# Mutating a nanobody against ribosomal protein bL17m

The target was large ribosomal subunit protein bL17m from Geodia barretti: MRHGWKFRRLGRDTVHRRALLKNLATALIKHERIVTTLAKAKELRRVGDKMITLGKRNTPGSRAEAECWMREHSLVPKLFGELSLRYEGRAGGYTRLLHIPNRVGDNAKMAVVELVDNS

The starting binder was this nanobody: QVQLVESGGGLVQAGDSLRLSCAASGRTSEILAMAWFRQAPGKEREFVAAINSVLRSTYYADSVRGRFTISKDNAKNTVNLRMNSLKSEDTAIYYCAATTMAIIDGYARRELYNYWGQGTQVTVSS

Structure prediction before any mutation:
Amino acid sequence: MRHGWKFRRLGRDTVHRRALLKNLATALIKHERIVTTLAKAKELRRVGDKMITLGKRNTPGSRAEAECWMREHSLVPKLFGELSLRYEGRAGGYTRLLHIPNRVGDNAKMAVVELVDNS
Amino acid sequence: QVQLVESGGGLVQAGDSLRLSCAASGRTSEILAMAWFRQAPGKEREFVAAINSVLRSTYYADSVRGRFTISKDNAKNTVNLRMNSLKSEDTAIYYCAATTMAIIDGYARRELYNYWGQGTQVTVSS
């Protein structure tokens, strides 16, 4: 019986990765521009766009989901107020990723993730 | 605008301890991380330690781990570097650095720090 093998593949690394993504999403919404590795930045882009979409949808369900993601309670009003209004006229693509040139000997590629300027 | 002033450098013997301080002034509420770098003659400026308020964490270069401790006094806007068990290879000009960027990764990259102090000399004699 293999039930233990498949169910345990979502172990500690998955829990750590989700916790990391919550921290990254919180930092992105708070500071609107963050520096991290390219691998983390790619994942954060998707989560960041989702956060803005939740704010624009503005339902009890979308608010509950946003509350699960944000480590700081004060950022939920930002998602549903300031940011929702900022991106009201934009259909998607609320984040962008900018590569940072690597130096010789660098181990990991770096990137900036930022909220796009919708002015 | 942020100004950084280092103090506490000097001449010590190998095995001694020394404490460096970095006082930040100006628009210090925008600072998201502070770090120490050092530069020996003829070498590039290298990372020593960082303290990050975004992640509430500290980081150390391998060459100083276990010997140096970085800490921050938020009331005084001061970052300290306590250096124990000093070696001759620790001889360098020590620079305080700060950034207003939310750095999640890459604390050792000097390009990410946009404010720098004038430096303080630490000399460790054998």

Residues are numbered sequentially along each chain, not by an antibody scheme. The site centred on the target's strand from R33 to T37, flanked by helical residues, including H31 and K40, and a loop carrying R103. The binder's CDR3 loop lay along that strand, bonding backbone to backbone with V35. All structures and binding effects here were computed, not measured.

## Charged residues in CDR3

The first mutant changed D to L at position 105 and R to L at position 110, and was predicted to bind much more weakly than the start. Binder D105 had hydrogen-bonded to target T36 and formed a salt bridge with K40, which a leucine side chain cannot do. Binder R110 had sat near the like-charged target R103, so losing the aspartate seemed the likelier problem, although the mutant could not be placed reliably.

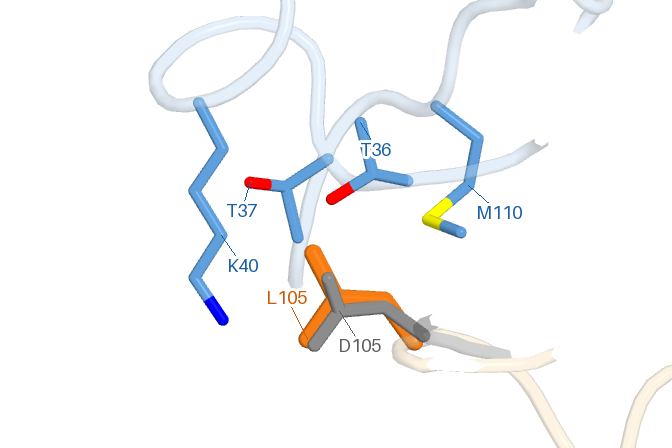
D to L at position 105, overlaid on the earlier pose near target T36, T37 and K40, with the old side chain gray, the new one orange and target residues blue. Throughout, dashed lines are the polar contacts of just the one model drawn; the text goes by what most predictions agree on, which may be fewer bonds.

With R to T at position 109 and E to I at position 111, the modelled interface improved. The binder gave up salt bridges from R109 to target D106 and from E111 to target R103. Its T109 found no lasting partner, but I111 packed against target P101, a nonpolar match. Elsewhere, binder M101 gained contact with target R33 and V112, and binder A102 bonded to the R33 backbone. Either mutation could have been responsible, and both entered the running best.

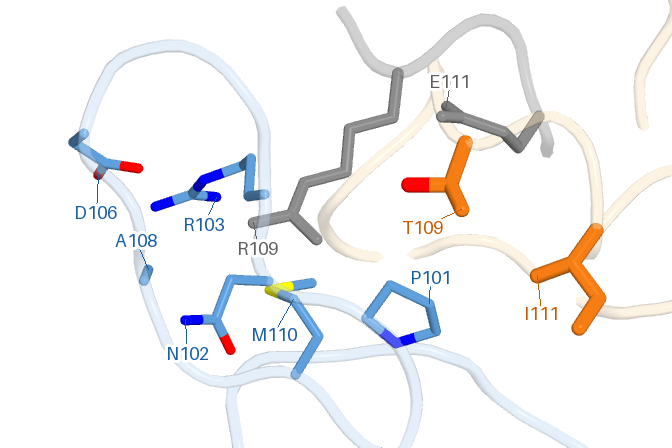
R to T at position 109 and E to I at position 111, near target P101, R103 and D106.

## Along the target's strand

Changing A to I at position 102 and D to E at position 105 made predicted binding much weaker. Binder A102 had nestled against target H31 and I34 while pairing with the strand's backbone, and isoleucine may have been too bulky there. Glutamate kept the charge of binder D105 but lengthened its reach, perhaps overshooting target T36 and K40. No dependable pose emerged to test either idea.

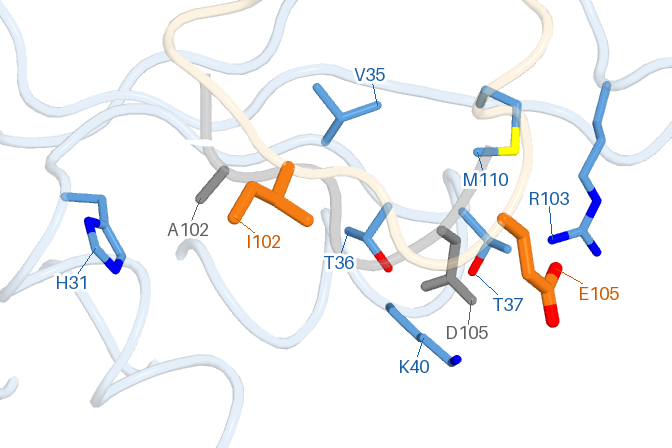
A to I at position 102 and D to E at position 105, overlaid on the earlier pose near target H31, V35 and K40.

The next mutant carried A to D at position 102 and D to Q at position 105, and the modelled interface deteriorated sharply, leaving its placement uncertain. Aspartate put a charge where alanine had touched the target's nonpolar I34. Glutamine removed the charge that paired with target K40 and R103 in the running best. Both were plausible costs.

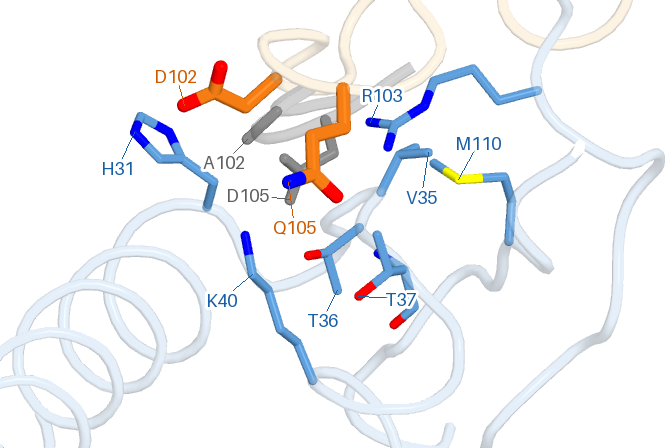
A to D at position 102 and D to Q at position 105, overlaid on the earlier pose near target H31, K40 and R103.

L to F at position 32, in CDR1, with L to I at position 112, in CDR3, gave far weaker predicted binding. Binder L32 had rested on target H31, and binder L112 on target V35. Both replacements stayed hydrophobic, suggesting that shape mattered, but without a trustworthy pose the cause remained open.

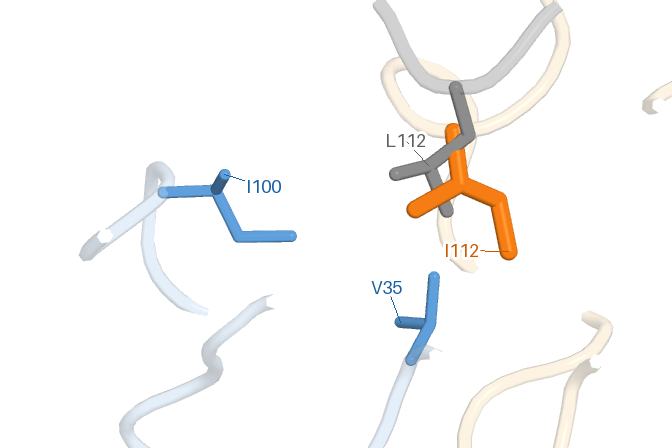
L to I at position 112, near target V35 and I100.

A mutant with only M to E at position 101 was predicted to bind much more weakly, and had no convincing pose. Binder M101 had lain across target R33, V35 and V112. Glutamate might seem a good partner for the arginine, but burying a charge against valines means shedding water with little in return. This patch probably needed a nonpolar side chain.

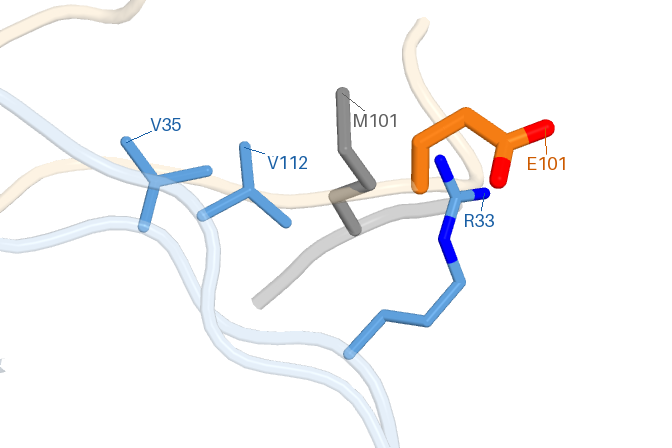
M to E at position 101, overlaid on the earlier pose near target R33, V35 and V112.

When M to E at position 101 was combined with I to L at position 104, predicted binding fell far below the running best. Binder I104 had packed against target L24 and I34, and the new contacts could not be established. Since the glutamate alone had already caused a large loss, this said little about leucine.

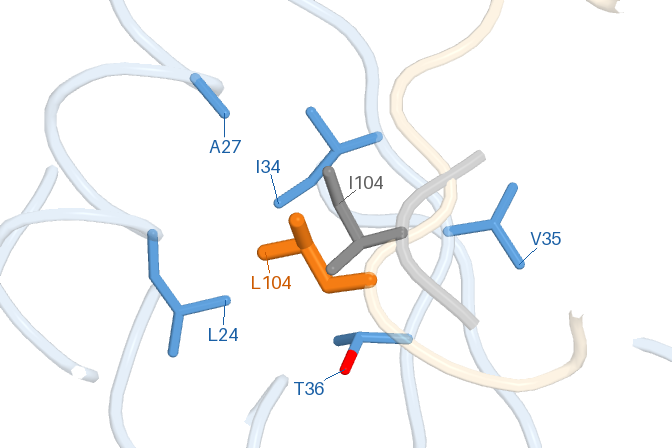
I to L at position 104, near target L24, A27 and I34.

I to G at position 104 and I to E at position 111 made the modelled interface deteriorate greatly. Glycine kept the backbone bond to target V35 but had no side chain to cover L24 and I34. The restored glutamate lost the packing against target P101 and only grazed V104. Binder M101 also lost target R33 and V112, and binder A102 its bond to R33. Lost nonpolar packing was a likely explanation.

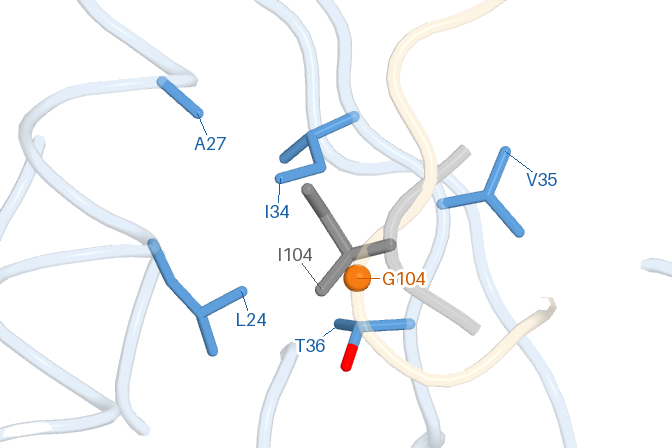
I to G at position 104, near target L24, I34 and V35.

## Between the strand and the target's loop

After T to Q at position 109, the binder was predicted to bind more tightly. Threonine had made no stable contact, whereas glutamine hydrogen-bonded to the backbone of target P101 and N102 and packed against R103. Its longer, amide-tipped side chain apparently reached the loop, outweighing the lost salt bridge between binder D105 and target R103. This mutant became the running best.

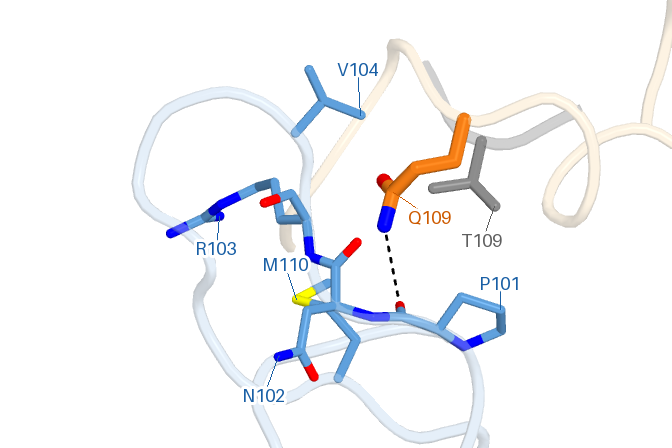
T to Q at position 109, near target P101, N102 and R103.

Y to M at position 107 with R to P at position 110 weakened predicted binding. Neither position held a steady contact before or after, so direct contacts did not explain this. Binder A102 and I104 both lost their packing against target I34, perhaps because proline, which restricts the backbone, altered the shape of CDR3.

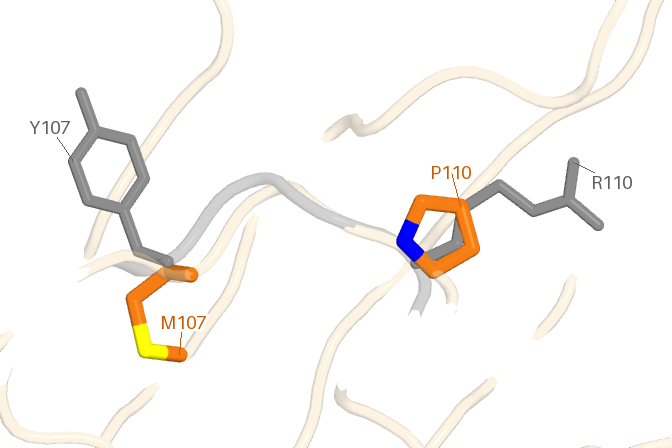
Y to M at position 107 and R to P at position 110, with no target residue close enough to draw.

With I to L at position 104 and G to F at position 106, predicted binding was stronger. Leucine kept its contacts with target I34 and V35 but exchanged L24 for A27. Glycine had only brushed target R103 and M110, while phenylalanine made a backbone hydrogen bond to R103. Binder Y107 now settled against target I100 and P101 and bonded to the P101 backbone. Binder Q109 lost its own bond to that backbone, and binder D105 its bond to target V35. Recruiting the tyrosine may have driven the gain, though neither mutation was tested alone. Both joined the running best.

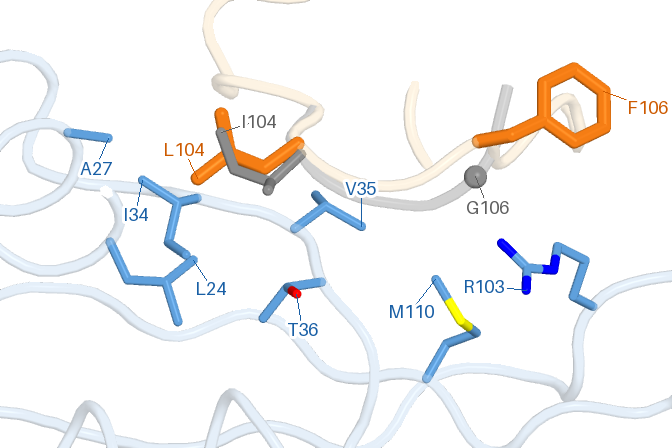
I to L at position 104 and G to F at position 106, near target A27, I34 and R103.

## Around target H31, V35 and P101

The modelled interface deteriorated severely with V to Q at position 54, in CDR2, and I to L at position 103. Binder V54 had touched target H31, and binder I103 had touched target V35. Added polarity at the former or altered branching at the latter could have spoiled the fit, but no reliable complex was obtained.

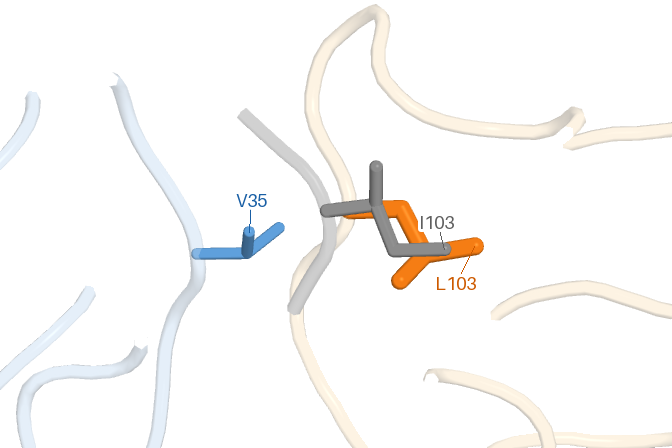
I to L at position 103, near target V35.

A mutant with L to Y at position 32 and Y to F at position 107 was predicted to bind far more weakly, and its pose was unresolved. Binder Y107 had packed against target I100, P101, R103 and M110. Phenylalanine kept the ring but lacked the hydroxyl that presumably bonded to the P101 backbone. A tyrosine at binder position 32 might also have crowded target H31.

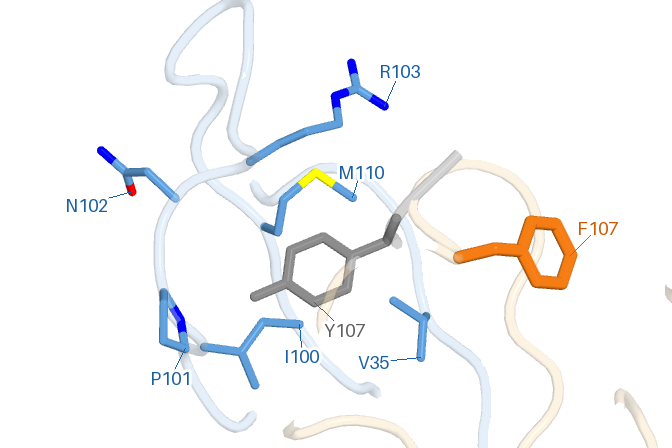
Y to F at position 107, overlaid on the earlier pose near target I100, P101 and M110.

L to G at position 32 and Y to R at position 107 left predicted binding much weaker, with no credible placement. Glycine removed the side chain that had met target H31, while arginine replaced an aromatic ring with a positive charge near target R103. Either could have been costly.

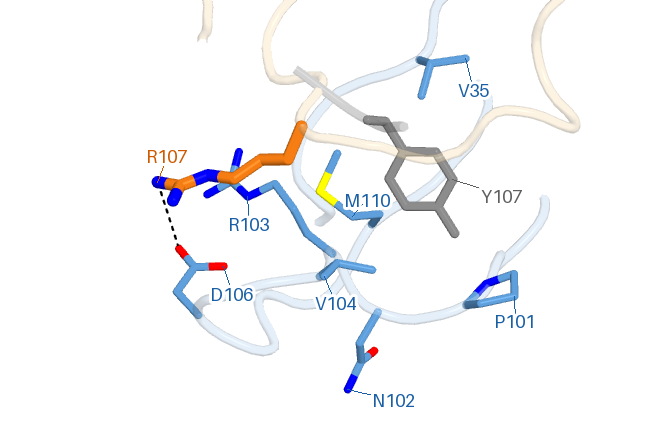
Y to R at position 107, near target P101, R103 and D106.

Pairing D to S at position 105 with Y to P at position 107 caused a large drop in predicted binding. Serine could not replace the salt bridge to target K40, nor proline the tyrosine's reach across the target's loop. These remained inferences, since the mutant's pose was uncertain.

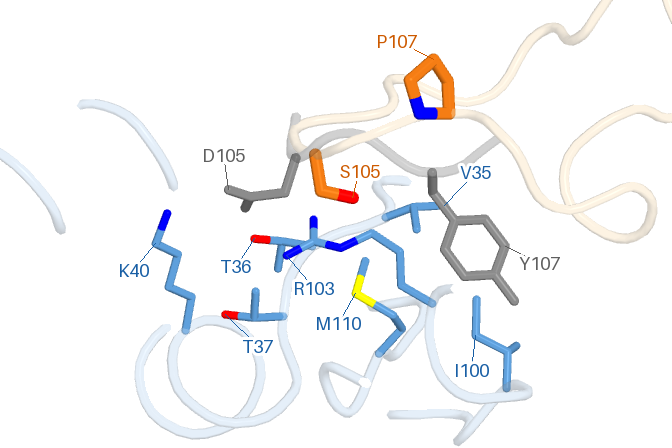
D to S at position 105 and Y to P at position 107, overlaid on the earlier pose near target K40, I100 and R103.

On its own, Y to V at position 107 made predicted binding much weaker. Valine still touched target R103 and M110 but lost I100 and P101, including the hydrogen bond. Binder Q109 shifted from target V104 to P101, and binder I111 lost its contact with that proline. A small hydrophobic side chain seemed unable to hold the loop as tyrosine had.

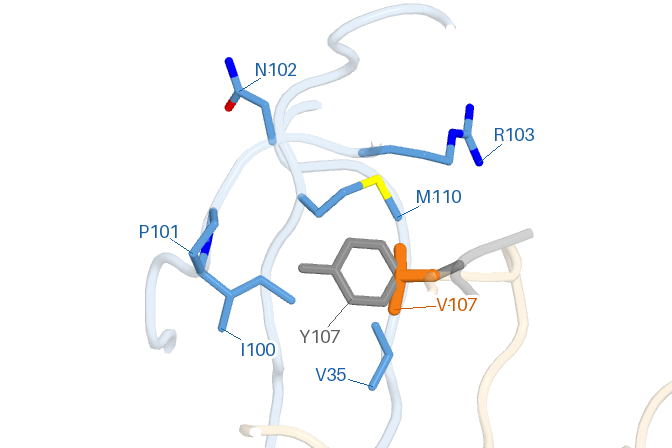
Y to V at position 107, near target I100, P101, R103 and M110.

## The interface as a whole

The best design carried I to L at position 104, G to F at position 106, R to Q at position 109 and E to I at position 111. It was predicted to bind far more tightly than the start, in a confidently modelled complex.

Its sequence was: QVQLVESGGGLVQAGDSLRLSCAASGRTSEILAMAWFRQAPGKEREFVAAINSVLRSTYYADSVRGRFTISKDNAKNTVNLRMNSLKSEDTAIYYCAATTMAILDFYAQRILYNYWGQGTQVTVSS

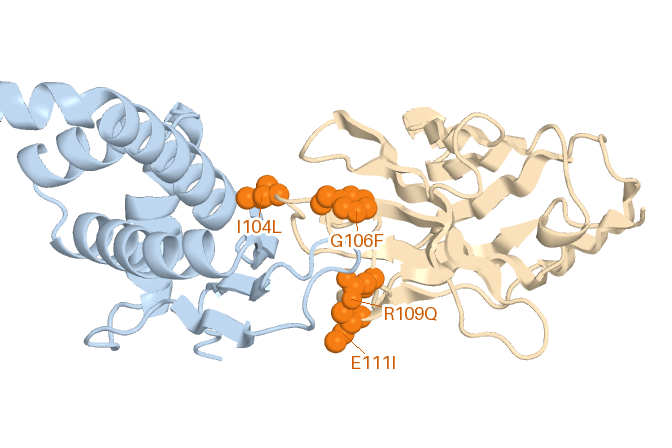
The final complex, with the target pale blue, the binder pale orange and side chains that differ from the start as orange spheres.

Along the target's strand, the predictions favoured backbone pairing through binder positions 102 and 104, surrounded by nonpolar packing. That meant methionine at 101 over target V35 and V112, a small alanine at 102, and leucine at 104 against target A27 and I34. Aspartate at 105 suited target T36 and K40, although it was only ever replaced alongside another mutation.

At the target's loop, they favoured tyrosine at binder position 107 and glutamine at 109, both able to hydrogen-bond to the backbone and both supported by single mutations. Phenylalanine at 106 and isoleucine at 111 were each favoured as part of a pair.

The clearest things to avoid were a negative charge at binder position 101 and a small side chain such as valine at 107. Paired mutations also argued, less directly, against glycine at 104, proline at 110, and disturbing the binder's L32 and V54 at target H31 or its I103 and L112 at target V35. Even conservative swaps appeared in mutants with far weaker predicted binding, so shape probably mattered as well as chemistry.